# Editing a minibinder against RidA

The target is the bacterial enamine deaminase RidA.

Target sequence: MAVAGTTGSGDNVAAQARDALRRIEIALTQAGAALTDVVRTRIYITDIDRWREVGDVHAEVFGEVRPVATMVEVSALISPELLVEIEADAYLADAYADS

Starting binder: GIVSLAYLPHGPRVLYEEMVDLYAPADPNSPEWVRLSTVVLMIYLDVEPGESEESIRRRLMREFEARKEEVVREAAERYGVRPEDIEVRFVPQ

This is the structural model for those sequences.
């Protein structure tokens, strides 16, 4: 199961990353999954020099989950105010279409 | 590149972070290289009880090489270049 690239609101990259992860959790919950089911994340960031700001948020949210993570610098996102976009892949051992 | 080792508060774990630049030729006939992107690889390893520093380093290197290969393939697809044309250059941190 994959959550498509997700952005969030916020005045800085850390705030946007935190909100993006909150929205990812909502999407996972609606699909019958949880953050603990996430096995991989990908992070797209417009200013790679700020990677630790996002990395710290990621570690706070996923420190016990330990997904494989990659952060990639991109030249732009959909809008200039957007600084970060996050994808998440989750694995559900017993997934059914209806719930 | 530089190996950084960190312990997280949730137990005996190692965090390995490495920043790399991905380069490719500007075109097939050009000696000029252009930077496609910069990538940070974040690898978490659970440390085995009594595991030596050398064993930890070996496991980190194995994971790093696998992730580097994956990043190159994804960049090749994203930027429309061949994976073998991508050069990975470490960025000092």

All structures and binding outcomes here are computer predictions, not measurements.

## Round 1: E17I

Binder Glu17, on strand 2, lies against target Trp51 and forms a salt bridge with target Arg52. How does E17I affect binding?

Result: Predicted binding is impaired, so the starting design remains the running best. No reliable bound arrangement emerges; a branched aliphatic side chain may suit this spot poorly.

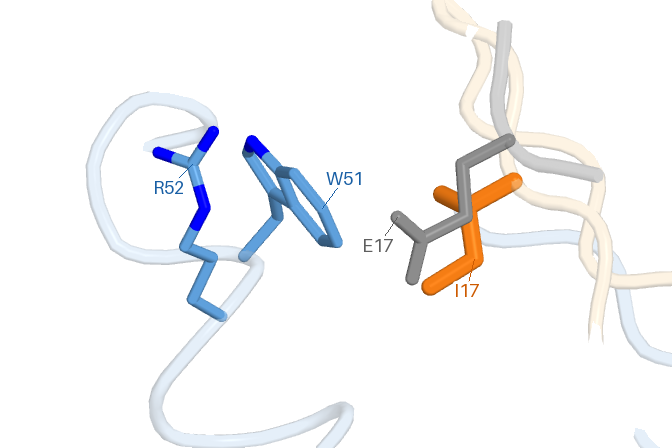
E17I beside target Trp51 and Arg52, with the old side chain gray, the new one orange and target residues blue. These views use one predicted model apiece and draw its polar contacts as dashes; the text follows the consensus of the predictions, so the two can differ.

## Round 2: V40G

Binder Val40, on strand 3, touches target Ile48 and Trp51 and pairs backbones with Met71. Is V40G likely to harm binding?

Result: Yes, it is predicted to be harmful. The binder cannot be placed confidently, perhaps because glycine removes hydrophobic packing and loosens the strand.

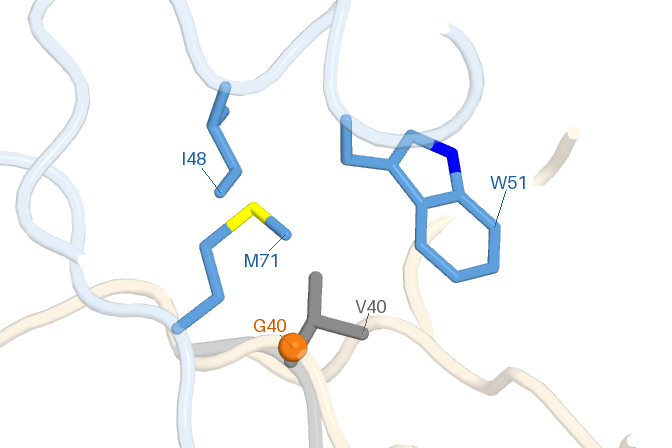
V40G with target Ile48, Trp51 and Met71.

## Round 3: V39L + E70Q

Binder Val39 touches target Val72, while Glu70, on the binder's helix, forms salt bridges with target Arg40 and Arg42. What consequence do these edits have?

Result: Essentially none for predicted binding, and neither is kept. Leu39 still meets target Val72, but Gln70 only grazes the arginines, suggesting those bridges are dispensable in this setting.

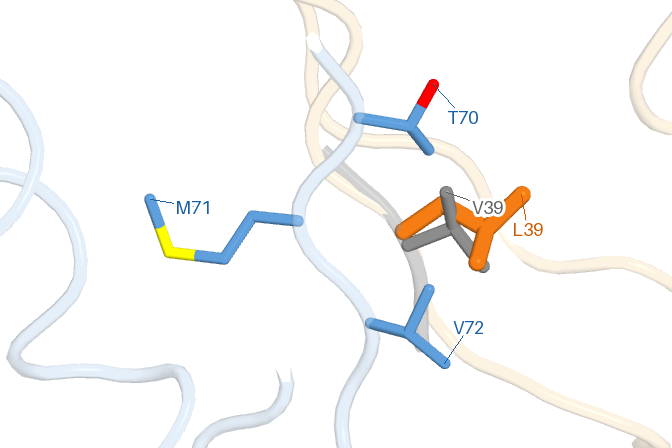
V39L with target Thr70, Met71 and Val72.

## Round 4: S37Y + E70Y

Binder Ser37 hydrogen-bonds to the backbone of target Glu73, and binder Glu70 pairs with target Arg40 and Arg42. Would tyrosines here help or hurt?

Result: Hurt, the prediction says. No convincing complex forms. The rings may crowd the interface, though neither can be blamed alone.

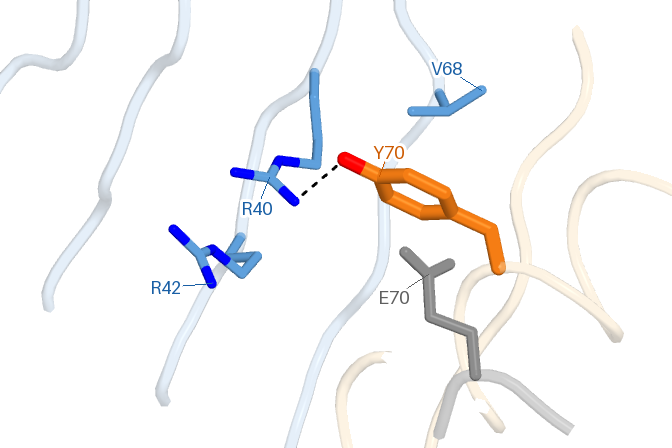
E70Y with target Arg40, Arg42 and Val68.

## Round 5: E17F

Binder Glu17 still contacts target Trp51 and Arg52. Does E17F improve recognition of the target?

Result: Yes, predicted recognition improves, making this the running best. Phe17 gives up the salt bridge and rests on target Trp51 and Gly55, while binder Tyr44 gains hydrogen bonds to the target backbone at His58 and Ala59. A flat ring probably suits the helix surface that glycine leaves open.

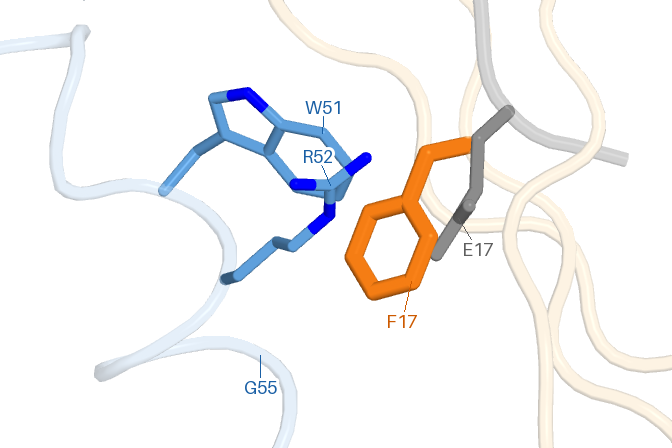
E17F with target Trp51, Arg52 and Gly55.

## Round 6: P9Y + M42F

Binder Pro9 has no lasting target contact. Binder Met42 touches target Ile43, His58, Ala69 and Met71. Does binding get worse or better with these edits?

Result: Better, as modelled, and this becomes the running best. Tyr9 meets target Ala59 and Gly63, hydrogen-bonding to the Ala59 backbone. Phe42 keeps methionine's contacts and adds target Gly55. Either ring may help by covering more of the helix.

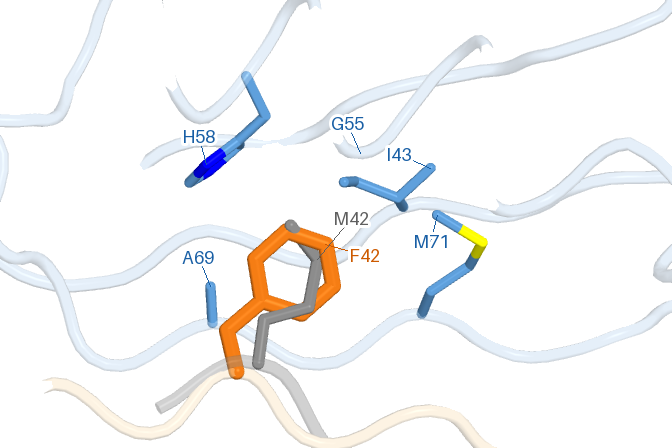
M42F with target Ile43, Gly55, His58, Ala69 and Met71.

## Round 7: Y9L + V40I + R78E

In the binder, Tyr9 touches target Ala59 and Gly63, Val40 meets target Trp51, and Arg78 grazes target Tyr44, Val72 and Val74. How does binding fare with these edits?

Result: Predicted binding is greatly impaired. Leu9 loses target Ala59 and Glu78 makes no lasting contact, although Ile40 adds packing against target Ile48 and Met71. The cause cannot be assigned to one edit.

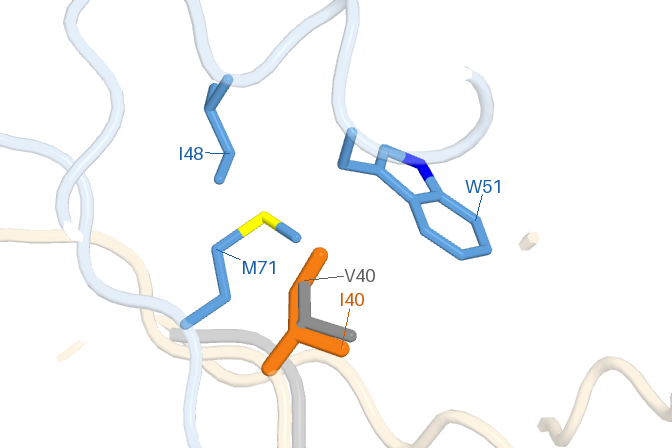
V40I with target Ile48, Trp51 and Met71.

## Round 8: L15I + D46Y + E70D

Binder Leu15 touches target Ala59. Binder Asp46 forms a salt bridge with target Arg66, as Glu70 does with target Arg40 and Arg42. Are these edits likely to be harmful?

Result: Yes, very harmful in the prediction. Ile15 retains its contact, Tyr46 merely leans on target Arg66, and the shorter Asp70 scarcely reaches target Arg40. Lost charge pairing is a plausible cause.

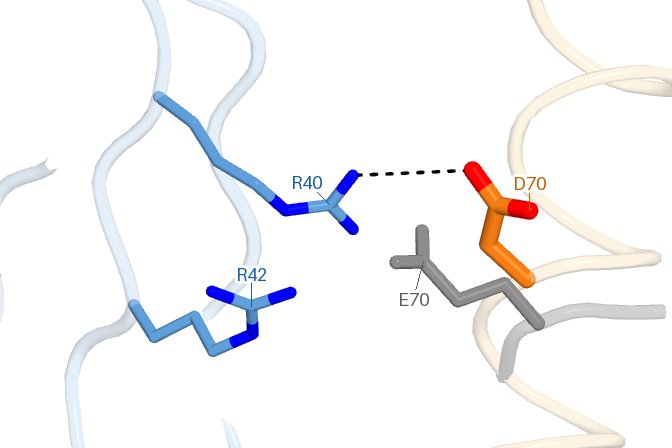
E70D with target Arg40 and Arg42.

## Round 9: Y7F + L41I + E70Q

In the binder, Tyr7 rests on target Ala59, Leu41 skims target Ala69 and Thr70, and Glu70 pairs with target Arg40 and Arg42. What do these edits do to binding?

Result: Computed binding becomes much weaker, with no dependable placement. Since E70Q is tolerated in round 3, the other edits or the changed background may be responsible.

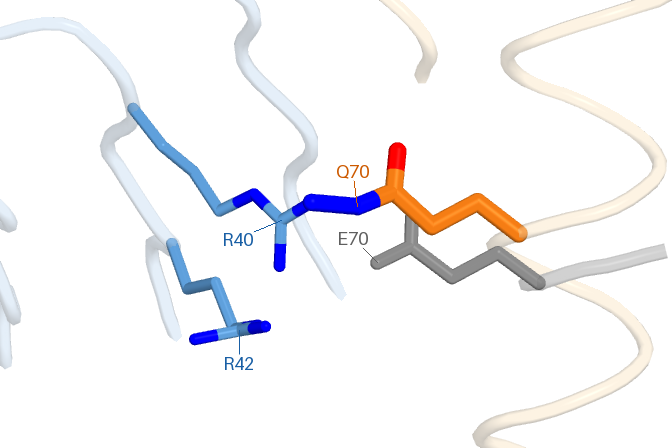
E70Q with target Arg40 and Arg42.

## Round 10: F17L + R35Y + E74Q

Binder Phe17 covers target Trp51 and Gly55. Binder Arg35 and Glu74 form salt bridges with target Glu73 and Arg42, respectively. Would these edits help or hurt?

Result: They are predicted to hurt badly, leaving the binder's position uncertain. Losing the ring at 17, the charge pairs, or both could explain it.

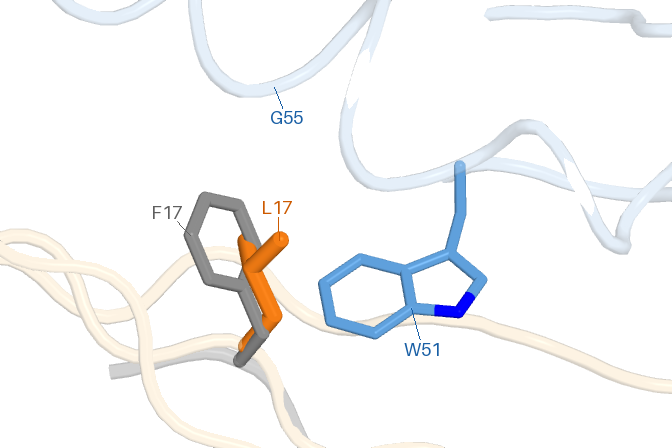
F17L with target Trp51 and Gly55.

## Round 11: L5Y + S37T + D46T

In the binder, Leu5 touches target Trp51 and Arg52, Ser37 bonds to target Glu73's backbone, and Asp46 pairs with target Arg66. Do these edits improve recognition?

Result: No, modelled recognition worsens sharply. Tyr5 and Thr37 preserve the old contacts, and Tyr5 adds a hydrogen bond to target Arg52. Thr46 trades the salt bridge for a hydrogen bond, which may be the costly change.

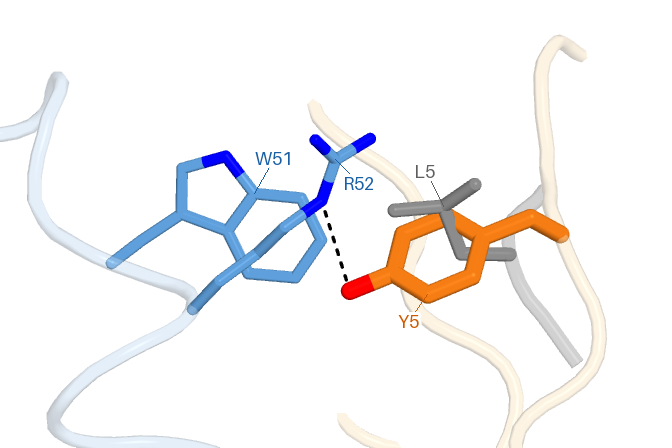
L5Y with target Trp51 and Arg52.

## Round 12: R13E + E70I + E74K

Binder Arg13 pairs with target Glu64 and lies against Arg66. Binder Glu70 pairs with target Arg40 and, like binder Glu74, with target Arg42. Does binding get worse or better with these edits?

Result: Worse, by prediction. Glu13 still touches target Arg66, Ile70 disengages, and Lys74 puts positive charge near target Arg42. Replacing attraction with repulsion probably contributes.

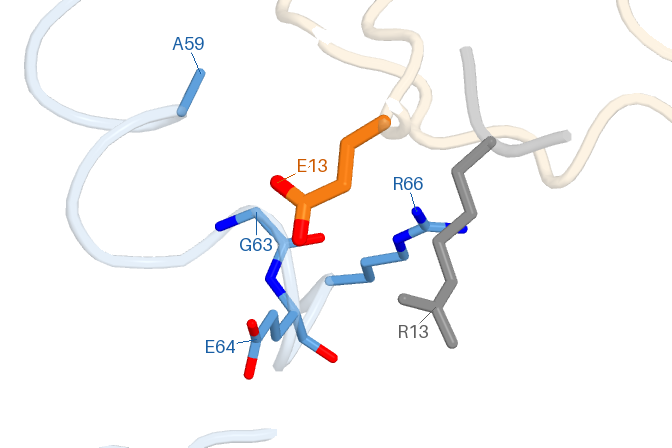
R13E with target Ala59, Gly63, Glu64 and Arg66.

## Round 13: V40I

Binder Val40 touches target Trp51 and pairs backbones with Met71. What is the outcome of V40I alone?

Result: Predicted binding is severely impaired. Ile40 keeps those contacts and adds packing against target Ile48 and Met71, so the contacts do not explain the loss.

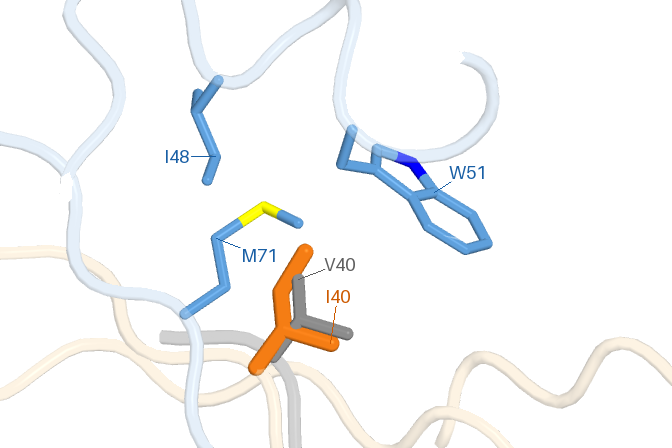
V40I with target Ile48, Trp51 and Met71.

## Round 14: R13G

Arg13, in a binder loop, forms a salt bridge with target Glu64 but sits against the positive target Arg66. Is R13G likely to be harmful?

Result: No, it is predicted to be beneficial and joins the running best. Gly13 only brushes target Arg66, while binder Tyr7 and Tyr9 gain hydrogen bonds to target Arg52 and Asp56, respectively. Less repulsion or a freer loop may let them settle.

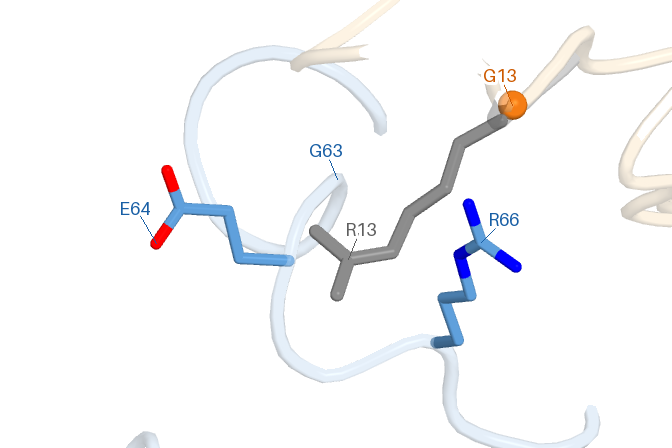
R13G with target Gly63, Glu64 and Arg66.

## Round 15: R35K

Binder Arg35, on strand 3, forms a salt bridge with target Glu73. What consequence does R35K have?

Result: Computed binding is about the same, and the edit is not kept. Lys35 hardly reaches target Glu73, suggesting this bridge contributes little here.

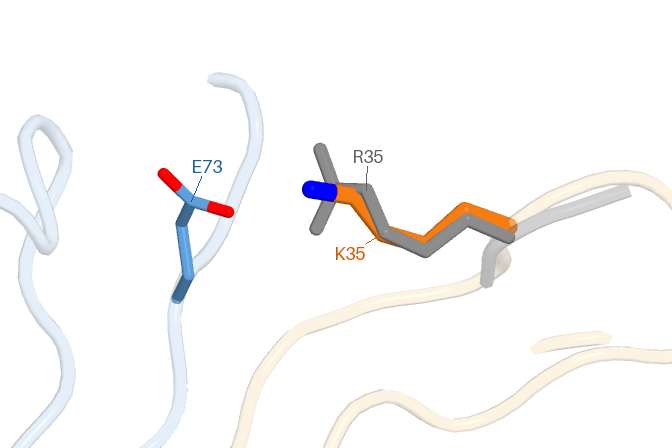
R35K with target Glu73.

## Round 16: F17Y + R35K + V40I

In the binder, Phe17 covers target Trp51 and Gly55, Arg35 pairs with target Glu73, and Val40 touches target Trp51 and Met71. Would this combination help or hurt?

Result: It is predicted to help and becomes the running best. Tyr17 meets target Trp51, Lys35 holds the salt bridge, and Ile40 adds target Ile48. Binder Leu8 now lies across target Trp51, Arg52 and Gly55. V40I fares badly alone in round 13, so its effect apparently depends on its surroundings, possibly including Tyr17 or the earlier R13G.

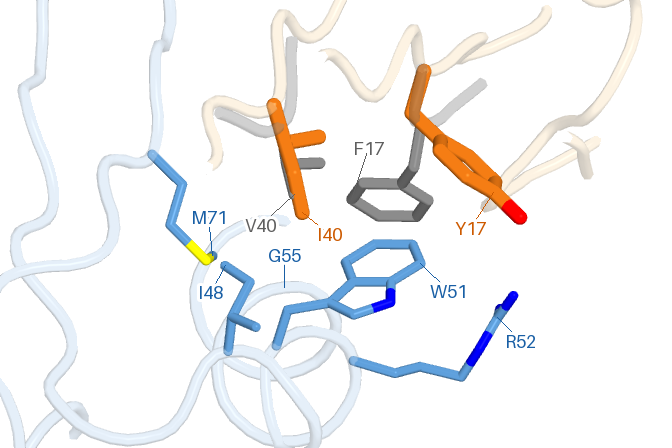
V40I and F17Y with target Ile48, Trp51, Arg52, Gly55 and Met71.

## Round 17: M19I + S37T + R78V

In the binder, Met19 touches target Trp51, Ser37 bonds to target Glu73's backbone, and Arg78 rests on target Tyr44. Do these edits improve recognition?

Result: No, predicted recognition worsens greatly. Ile19 and Thr37 retain the old contacts, but Val78 disengages, and the salt bridges from binder Lys35 to target Glu73 and binder Glu70 to target Arg42 disappear. These losses may matter, though no edit is isolated.

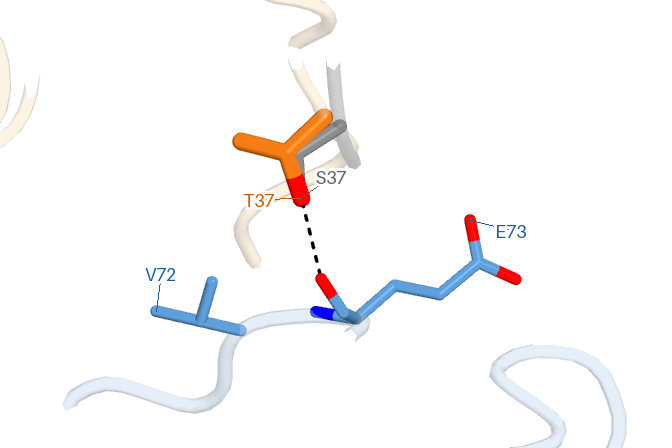
S37T with target Val72 and Glu73.

## Round 18: D46F

Asp46, in a binder loop, forms a salt bridge with target Arg66. Does binding get worse or better with D46F?

Result: Far worse, as modelled. Phe46 finds no stable partner, and binder Leu8 loses its hold on the target helix. Together with rounds 8 and 11, this suggests that negative charge here anchors the loop.

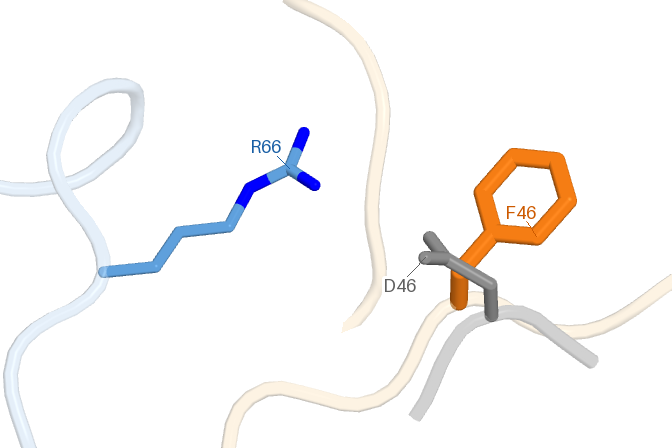
D46F with target Arg66.

## The overall best and what RidA favors

The best design comes from round 16 and carries P9Y + R13G + E17Y + R35K + V40I + M42F. Its modelled interface is confident, and its predicted binding is far better than at the start.

Final binder: GIVSLAYLYHGPGVLYYEMVDLYAPADPNSPEWVKLSTVILFIYLDVEPGESEESIRRRLMREFEARKEEVVREAAERYGVRPEDIEVRFVPQ

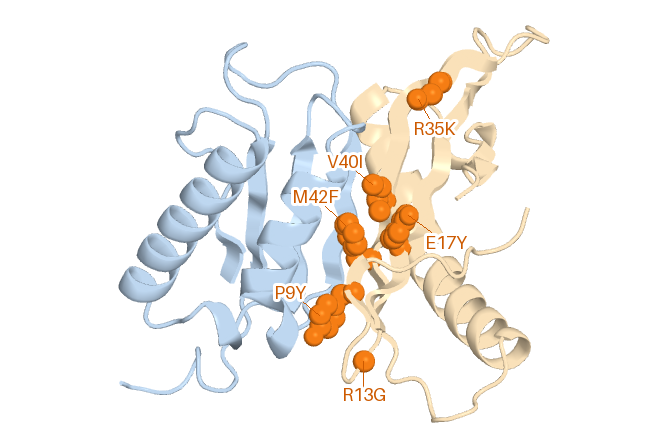
The final complex, with the target pale blue, the binder pale orange and side chains that differ from the start as orange spheres.

The predictions favor a binder strand whose residues 38, 40 and 42 pair backbones with target Glu73, Met71 and Ala69. Around target Trp51, they favor an aromatic ring at binder position 17 and hydrophobic side chains at 8, 19, 40 and 42, with the choice of valine or isoleucine at 40 depending on context. Binder Tyr9 and Phe42 are favored as a pair, and glycine is preferred to arginine at 13.

Around this core, the predictions favor acids facing the target's arginines: binder Asp46 opposite target Arg66 and, less certainly, binder Glu70 and Glu74 at the target's Arg40 and Arg42 patch. They argue against glycine at binder position 40, isoleucine at 17 and losing the charge at 46. Replacing binder Ser37 also fares poorly, though it is only tried alongside other edits.